A nanobody against a plasmid stabilization protein

The starting design is a nanobody that lays all three CDR loops against a mostly helical surface of its target, a plasmid stabilization protein from unclassified Acidobacteriota. All structures and binding effects here are computed, and none has been tested by experiment.

Target sequence: MNVSEPASLELTEAVRWYEERRPGWGSRLFDSVTDALTLIEAYSEIGSVRQGPFSARQFRVRGFPYVIVYRVRSDDIYVVAVAHTSRRPGYWSHRD

Starting nanobody: QVQLVESGGGLVQAGGSLRLSCAASGFINSLGSMGWYRQAPGKEREFVAAINPLVGRTYYADSVKGRFTISRDNAKNTVYLQMNSLKPEDTAVYYCAVRYWTSPDDESNVKYWGQGTQVTVSS

Predicted starting complex, target first:
């Protein structure tokens, strides 16, 4: 499994944002994201297929308004985004 | 590109202690981990310990739990492995490693390796 630099930066920003509001909440978000990725690694087709020109799947982060956007590639799983649910659908579609 | 530089290896008597350092240059994925693998002569390389730099989550092989402690200094982009109660079976080359995924016990996800530092524990 590989995580894109944009997805990594999105997670960093989200973790810091929650930690600044309430101590320990950034760590809870991180744990919920890692739980989601554990499921995706075990069940690569668990996420819902996104409509669009790129093959991508989406899986909800439990307890937070975030989704994991990922692609199943021939030799790995590629995490495209850690997307806040309020953002425009497909804003990540240019990422490879 | 990430470059990893290990230091702190050496010769120590059984029951002694050593502290390894690994300094990273470059970007490290927020979901990844920095840590240590080791390879003894004639054996496969094995996981030792890792830490996530963003939240400080730690992971240990069963063989080192309670004896080794991993920690981080984010200002220096450096992780440390404090090795206490050392045994002759801890003798190995210790490699710093960076992984892009949080399950650190499978080296197949290692993206970057250090050059290695020798640890020798005499009886």
């Amino acid at each position: 499994m590989n995580v894109s630099e944009p997805a990594s930066l999105e997670l960093t920003e989200a973790v810091r944002w929650y930690e600044e509001r309430r101590p320990g909440w950034g760590s809870r978000l991180f744990d919920s994201v890692t739980d989601a990725l554990t499921l995706i690694e075990a069940y690569s087709e668990i996420g819902s297929v996104r409509q669009g020109p790129f093959s991508a799947r989406q899986f909800r982060v439990r307890g937070f308004p975030y989704v994991i956007v990922y692609r199943v590639r021939s030799d790995d799983i590629y995490v495209v985004a850690v997307a806040h649910t309020s953002r425009r659908p497909g804003y990540w579609s240019h990422r490879d | 590109q990430v470059q990893l530089v290990e230091s702190g290896g050496g010769l120590v008597q059984a029951g002694g202690s050593l502290r390894l350092s690994c300094a990273a240059s470059g970007f490290i994925n927020s979901l990844g981990s920095m840590g240590w693998y080791r390879q003894a002569p004639g054996k496969e390389r094995e996981f030792v310990a890792a830490i996530n730099p963003l939240v400080g989550r730690t992971y240990y092989a069963d063989s080192v739990k309670g004896r080794f402690t991993i920690s981080r200094d984010n200002a220096k982009n450096t992780v440390y492995l404090q090795m206490n109660s050392l045994k002759p079976e801890d003798t190995a080359v210790y490699y710093c490693a960076v992984r892009y995924w949080t399950s650190p016990d499978d080296e197949s996800n290692v993206k970057y390796w250090g050059q290695g530092t020798q640890v020798t524990v005499s009886s």

Numbering runs sequentially along each chain, without an antibody scheme. In CDR1, Phe27 rests on target Glu5 and Ser8, Asn29 and Ser30 supply hydrogen bonds, and Leu31 meets a hydrophobic patch. In CDR2, Asn52, Leu54 and Val55 gather around target Phe30, while Arg57 pairs with target Asp31. From CDR3, Trp101 lies along the helix bearing target Leu37. This design is the initial parent sequence, meaning the best so far, on which each trial is built.

1. What happens when F27N, L54I, R57N and Y100T are made together? Prediction: computed binding goes down sharply, and the nanobody has no reliable placement. The changes remove the Phe27 ring and the Arg57 charge, reshape the side chain against target Thr12, Val15 and Phe30, and replace a tyrosine that grazes target Asn2. The blame cannot be divided among them, and none is kept.

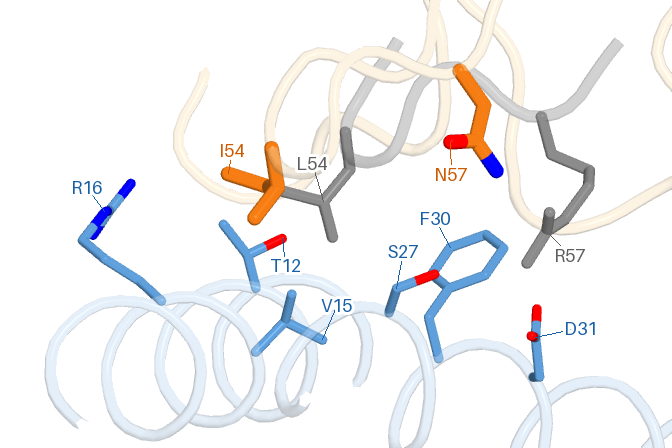
L54I and R57N near target Thr12, Val15, Phe30 and Asp31, with old side chains gray, new ones orange and target residues blue. Throughout, dashed lines are the polar contacts of just the one model drawn; a bond that most other predictions lack is treated as absent in the text.

2. What does R57S do alone? Prediction: binding is greatly reduced in the model, with no dependable pose, so the parent sequence stands. Arg57 forms a salt bridge with target Asp31. Serine is short and neutral, which suggests that the position needs charge, reach or both.

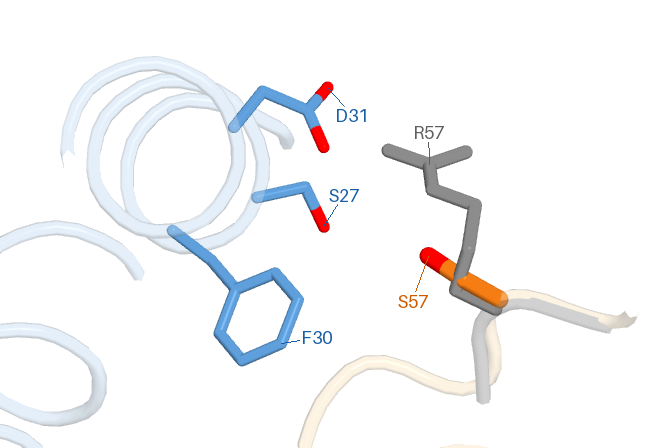
R57S laid onto the parent's pose, beside target Ser27, Phe30 and Asp31.

3. How does the design respond to W101G in CDR3? Prediction: computed binding goes far down, and no convincing complex emerges. Trp101 covers target Met1, Thr34, Leu37, Thr38 and Glu41, and hydrogen bonds to that glutamate. Glycine offers no side chain and makes a loop more flexible, either of which could explain the loss. Tryptophan stays.

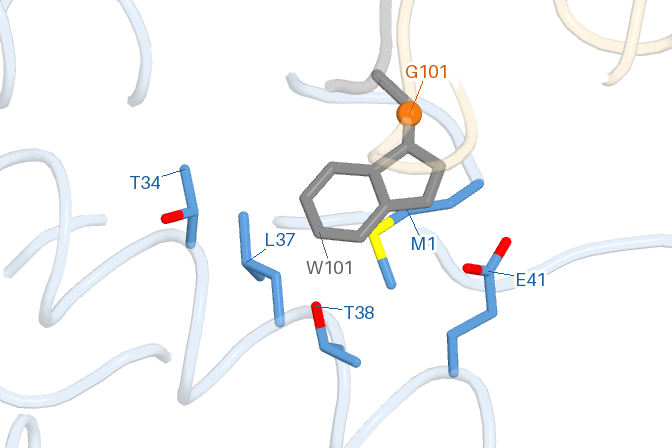
W101G laid onto the parent's pose, with target Met1, Thr34, Leu37, Thr38 and Glu41.

4. What follows from F27D in CDR1? Prediction: modeled binding is reduced, and the change is dropped. Phe27 leans on target Glu5 and Ser8, whereas aspartate finds no lasting partner, perhaps because it is smaller and repelled by Glu5. The nanobody shifts, bringing its Tyr100 against target Glu5 and Ser8 and its Trp101 against target Leu11. Those gains apparently fail to compensate, as binder Asn29 lets go of target Val3 and binder Ser30 loses its hydrogen bond to the Ser8 backbone.

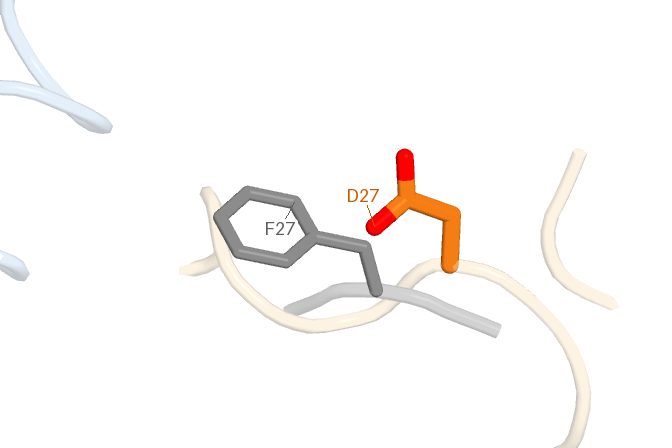
F27D, with the old binder laid onto the new pose and no target residue near enough to draw.

5. Where does R57K leave the design? Prediction: computed binding is essentially unchanged, and the parent sequence keeps arginine. Lysine does not hold the salt bridge to target Asp31, or any other persistent contact. Set beside the serine result, this suggests that a long, positive side chain near Asp31 is enough, even without a fixed pairing.

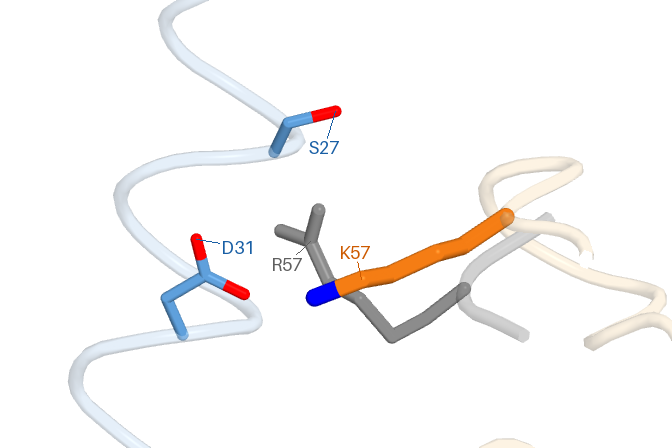
R57K beside target Ser27 and Asp31.

6. What comes of combining N52F, V55F, R57Y and Y100D? Prediction: binding is expected to be strongly reduced, and the pose becomes uncertain. Binder Asn52 and Val55 already touch target Phe30, so larger rings may crowd it. Tyrosine also removes the positive charge facing target Asp31, and Asp100 adds an acid near an already acidic surface. Any of these could contribute, and the set is discarded.

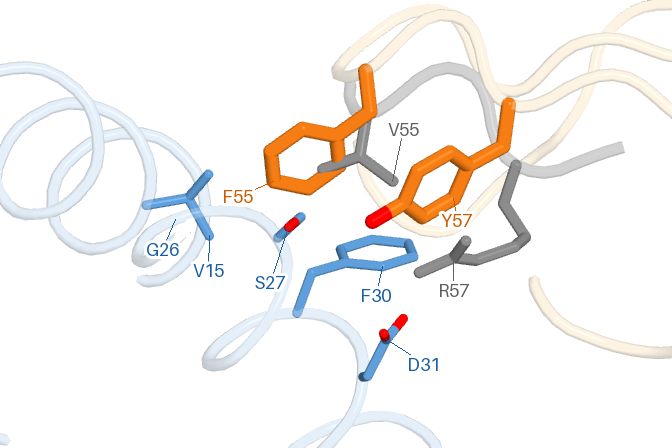
V55F and R57Y near target Val15, Ser27, Phe30 and Asp31.

7. How does N29L fare? Prediction: computed binding goes down steeply, leaving no trustworthy pose. Asn29 sits against target Val3 and hydrogen bonds to its backbone. Leucine is similar in size, but its side chain cannot make that bond, so polarity probably matters here. Asparagine is retained.

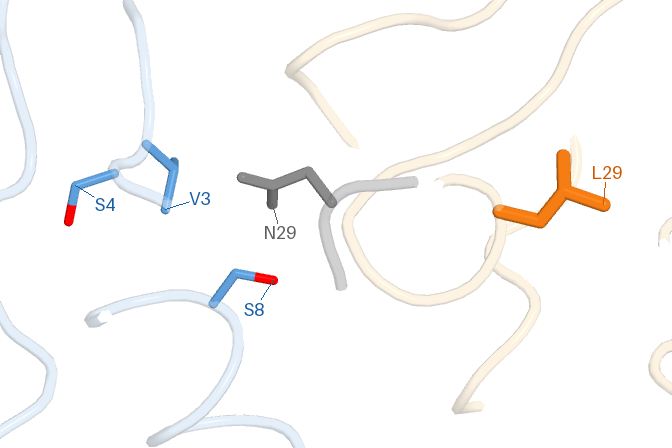
N29L laid onto the parent's pose, near target Val3, Ser4 and Ser8.

8. What is the effect of S30A, L54T, Y100R and T102M together? Prediction: modeled binding is improved, and all four changes enter the parent sequence. Ala30 gives up serine's side-chain hydrogen bonds to target Ser8, keeps the one from its own backbone, and now touches target Leu11, a suitable neighbor for a methyl group. Thr54 retains target Val15 and Phe30 but loses Thr12. Arg100 has no stable contact where tyrosine grazed target Asn2, and Met102 just reaches target Glu41, which threonine did not. Elsewhere, binder Asn29 and Trp101 lose their packing against target Val3 and Glu41, respectively. The new nonpolar contact may help, but no single change can be credited.

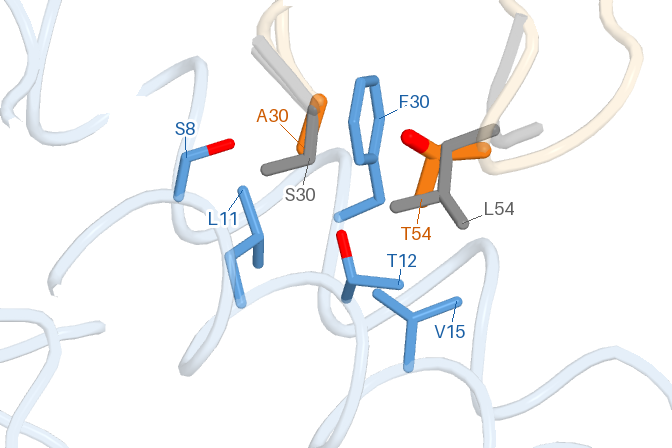
S30A and L54T with target Ser8, Leu11, Thr12, Val15 and Phe30.

9. What does S33I do to this new parent sequence? Prediction: computed binding goes down a long way, so serine stays. Neither side chain makes sustained contact with the target, yet the pose moves and binder Asn29 loses its hydrogen bond to target Val3. The bulkier, branched isoleucine may act indirectly, by disturbing the shape of CDR1.

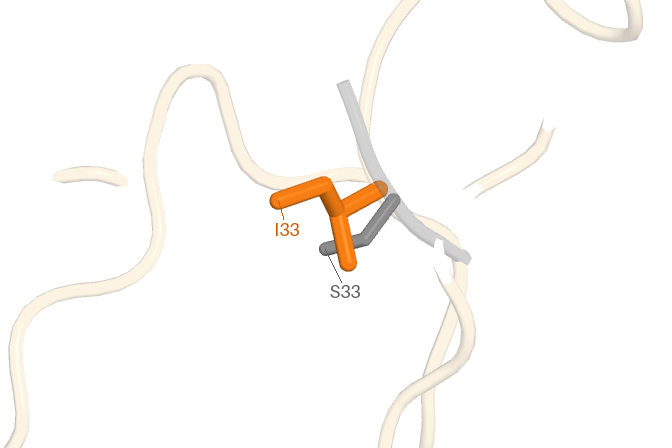
S33I, with the old binder laid onto the new pose and no target residue within drawing range.

10. Suppose A30H, L31W, W101T and M102Q arrive together: what then? Prediction: expected binding is severely reduced, with no credible docked position, and the parent sequence is retained. Ala30 fits against target Ser8 and Leu11, and Leu31 among target Val3, Leu11, Phe30 and Leu37, where large rings may lack room. Meanwhile, threonine cannot match the broad surface of Trp101, and glutamine replaces the lightly engaged Met102. Crowding and lost packing are both plausible causes.

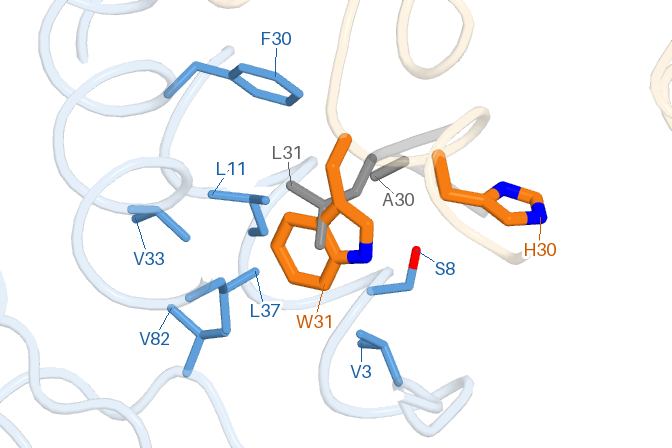
L31W and A30H among target Val3, Ser8, Leu11, Phe30 and Leu37.

11. And what of A30Q, N52F, T54N and M102T? Prediction: computed binding goes down heavily, and the model cannot place the nanobody with assurance. Glutamine and asparagine would bring polar amides toward target Leu11 and Val15, respectively, and phenylalanine adds bulk beside target Phe30. Binder position 102 simply reverts to threonine. A poor match to the hydrophobic patch is a reasonable guess for the group, which is set aside.

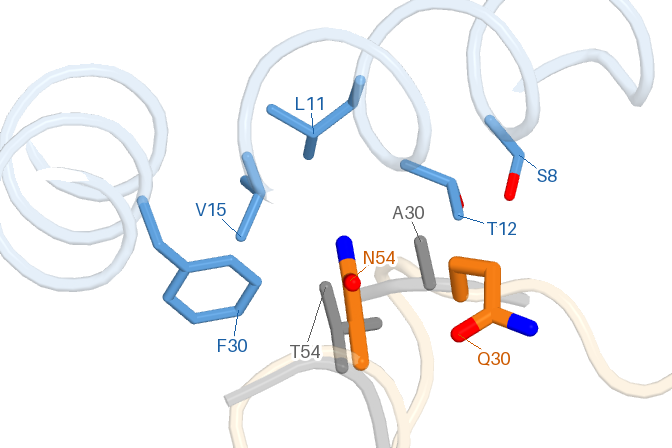
A30Q and T54N near target Ser8, Leu11, Val15 and Phe30.

12. Which way do T54I, R99N, M102S and D106S move the design? Prediction: modeled binding is reduced, and none is carried forward. Ile54 keeps target Val15 and gains Thr12 but loses Phe30, while Ser102 gives up the light touch on target Glu41. Binder positions 99 and 106 have no regular target partner before or after, though their charges could influence the shape of CDR3. Binder Asn29 and Trp101 regain their packing on target Val3 and Glu41, so recovering contacts does not guarantee a better design.

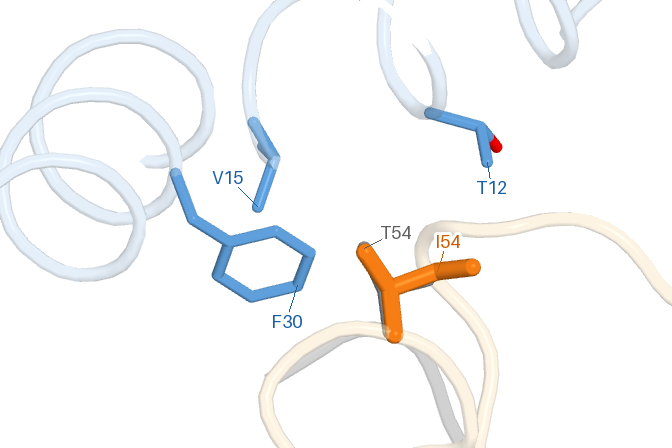
T54I with target Thr12, Val15 and Phe30.

13. What results from N109S in CDR3? Prediction: computed binding is about unchanged, and the parent sequence stays as it is. Neither asparagine nor serine engages the target consistently, which fits a mild polar exchange outside the interface.

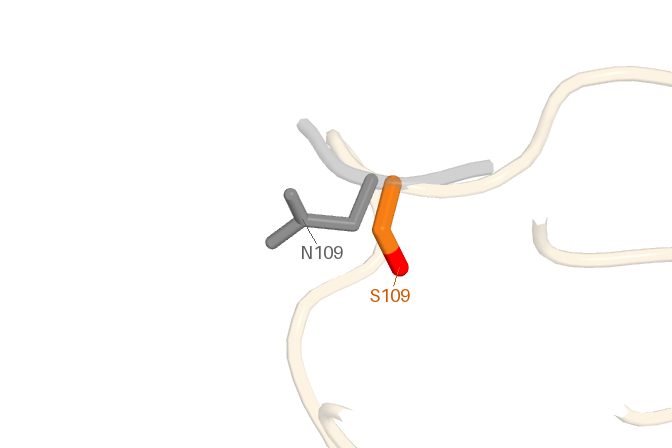
N109S, with no target residue close enough to show.

14. How do F27Y, N29S, V55I and R57G play out? Prediction: binding is greatly reduced in the model, no clear pose remains, and the changes are dropped. Tyrosine adds a hydroxyl to the ring lying on target Glu5, Ser8 and Leu9, serine may not reach the target Val3 backbone, and isoleucine adds bulk at target Phe30. Glycine removes the salt bridge to target Asp31. The R57S result makes that change a likely contributor, though this trial does not isolate it.

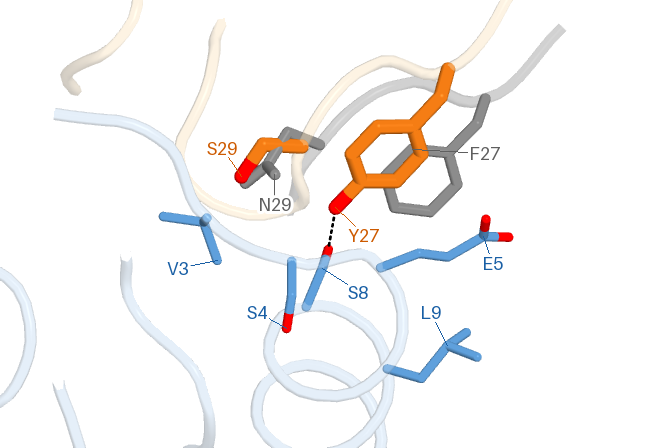
F27Y and N29S beside target Val3, Glu5, Ser8 and Leu9.

15. What does N52M bring to CDR2? Prediction: computed binding is roughly unchanged, so asparagine remains. Methionine touches target Phe30 just as asparagine does. The position seems to accept a flexible nonpolar side chain without profiting from it.

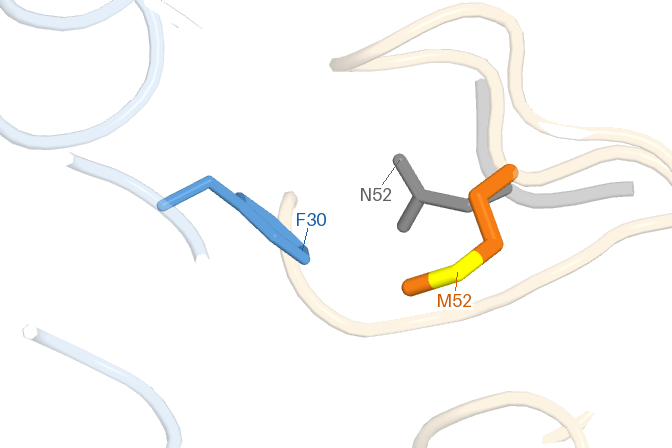
N52M next to target Phe30.

16. What happens with G32D in CDR1? Prediction: computed binding goes up, and Asp32 joins the parent sequence. Neither glycine nor aspartate holds a steady contact with the target, so the contacts do not explain the gain. Replacing a flexible glycine might steady the loop, but that is conjecture.

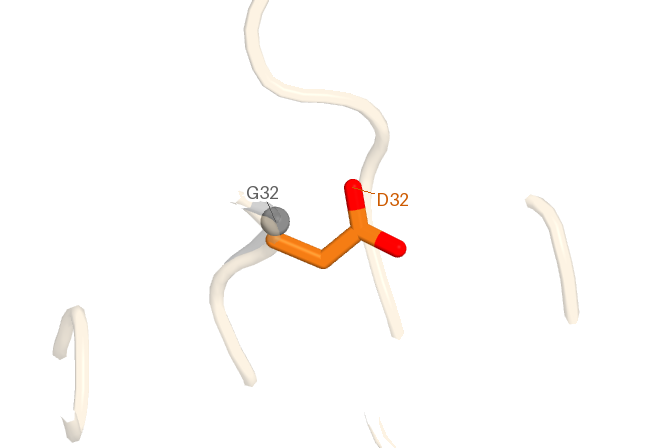
G32D, with no target residue near enough to appear.

The best design overall carries S30A, G32D, L54T, Y100R and T102M. Its predicted binding is greatly improved over the start, and its interface is modeled with confidence.

Final nanobody: QVQLVESGGGLVQAGGSLRLSCAASGFINALDSMGWYRQAPGKEREFVAAINPTVGRTYYADSVKGRFTISRDNAKNTVYLQMNSLKPEDTAVYYCAVRRWMSPDDESNVKYWGQGTQVTVSS

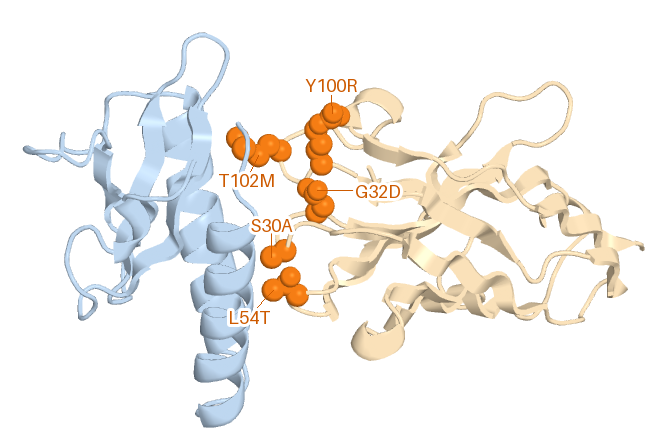
The whole final complex, with the target pale blue, the binder pale orange and side chains that differ from the start as orange spheres.

What, then, does this target want from a binder? The predictions favor compact side chains with nonpolar surface over target Leu11, Val15, Phe30 and Leu37, supplied here by binder Ala30, Leu31, Thr54 and Val55. They favor aromatic rings alongside: Phe27 on target Glu5, Ser8 and Leu9, and Trp101 on target Thr34 and Leu37, with neighboring Met102 against target Glu41. They also favor Asn29 as a hydrogen-bond partner for the target Val3 backbone, and arginine or lysine at binder position 57, near target Asp31. Away from direct contact, they prefer aspartate to glycine at binder position 32.

The single changes predicted to do harm are an acid at binder position 27, leucine at 29, isoleucine at 33, a short neutral residue at 57 and removal of the ring at 101. Large side chains at 30 and aromatic rings at 31, 52 and 55 also look unfavorable, though that evidence comes only from combined changes.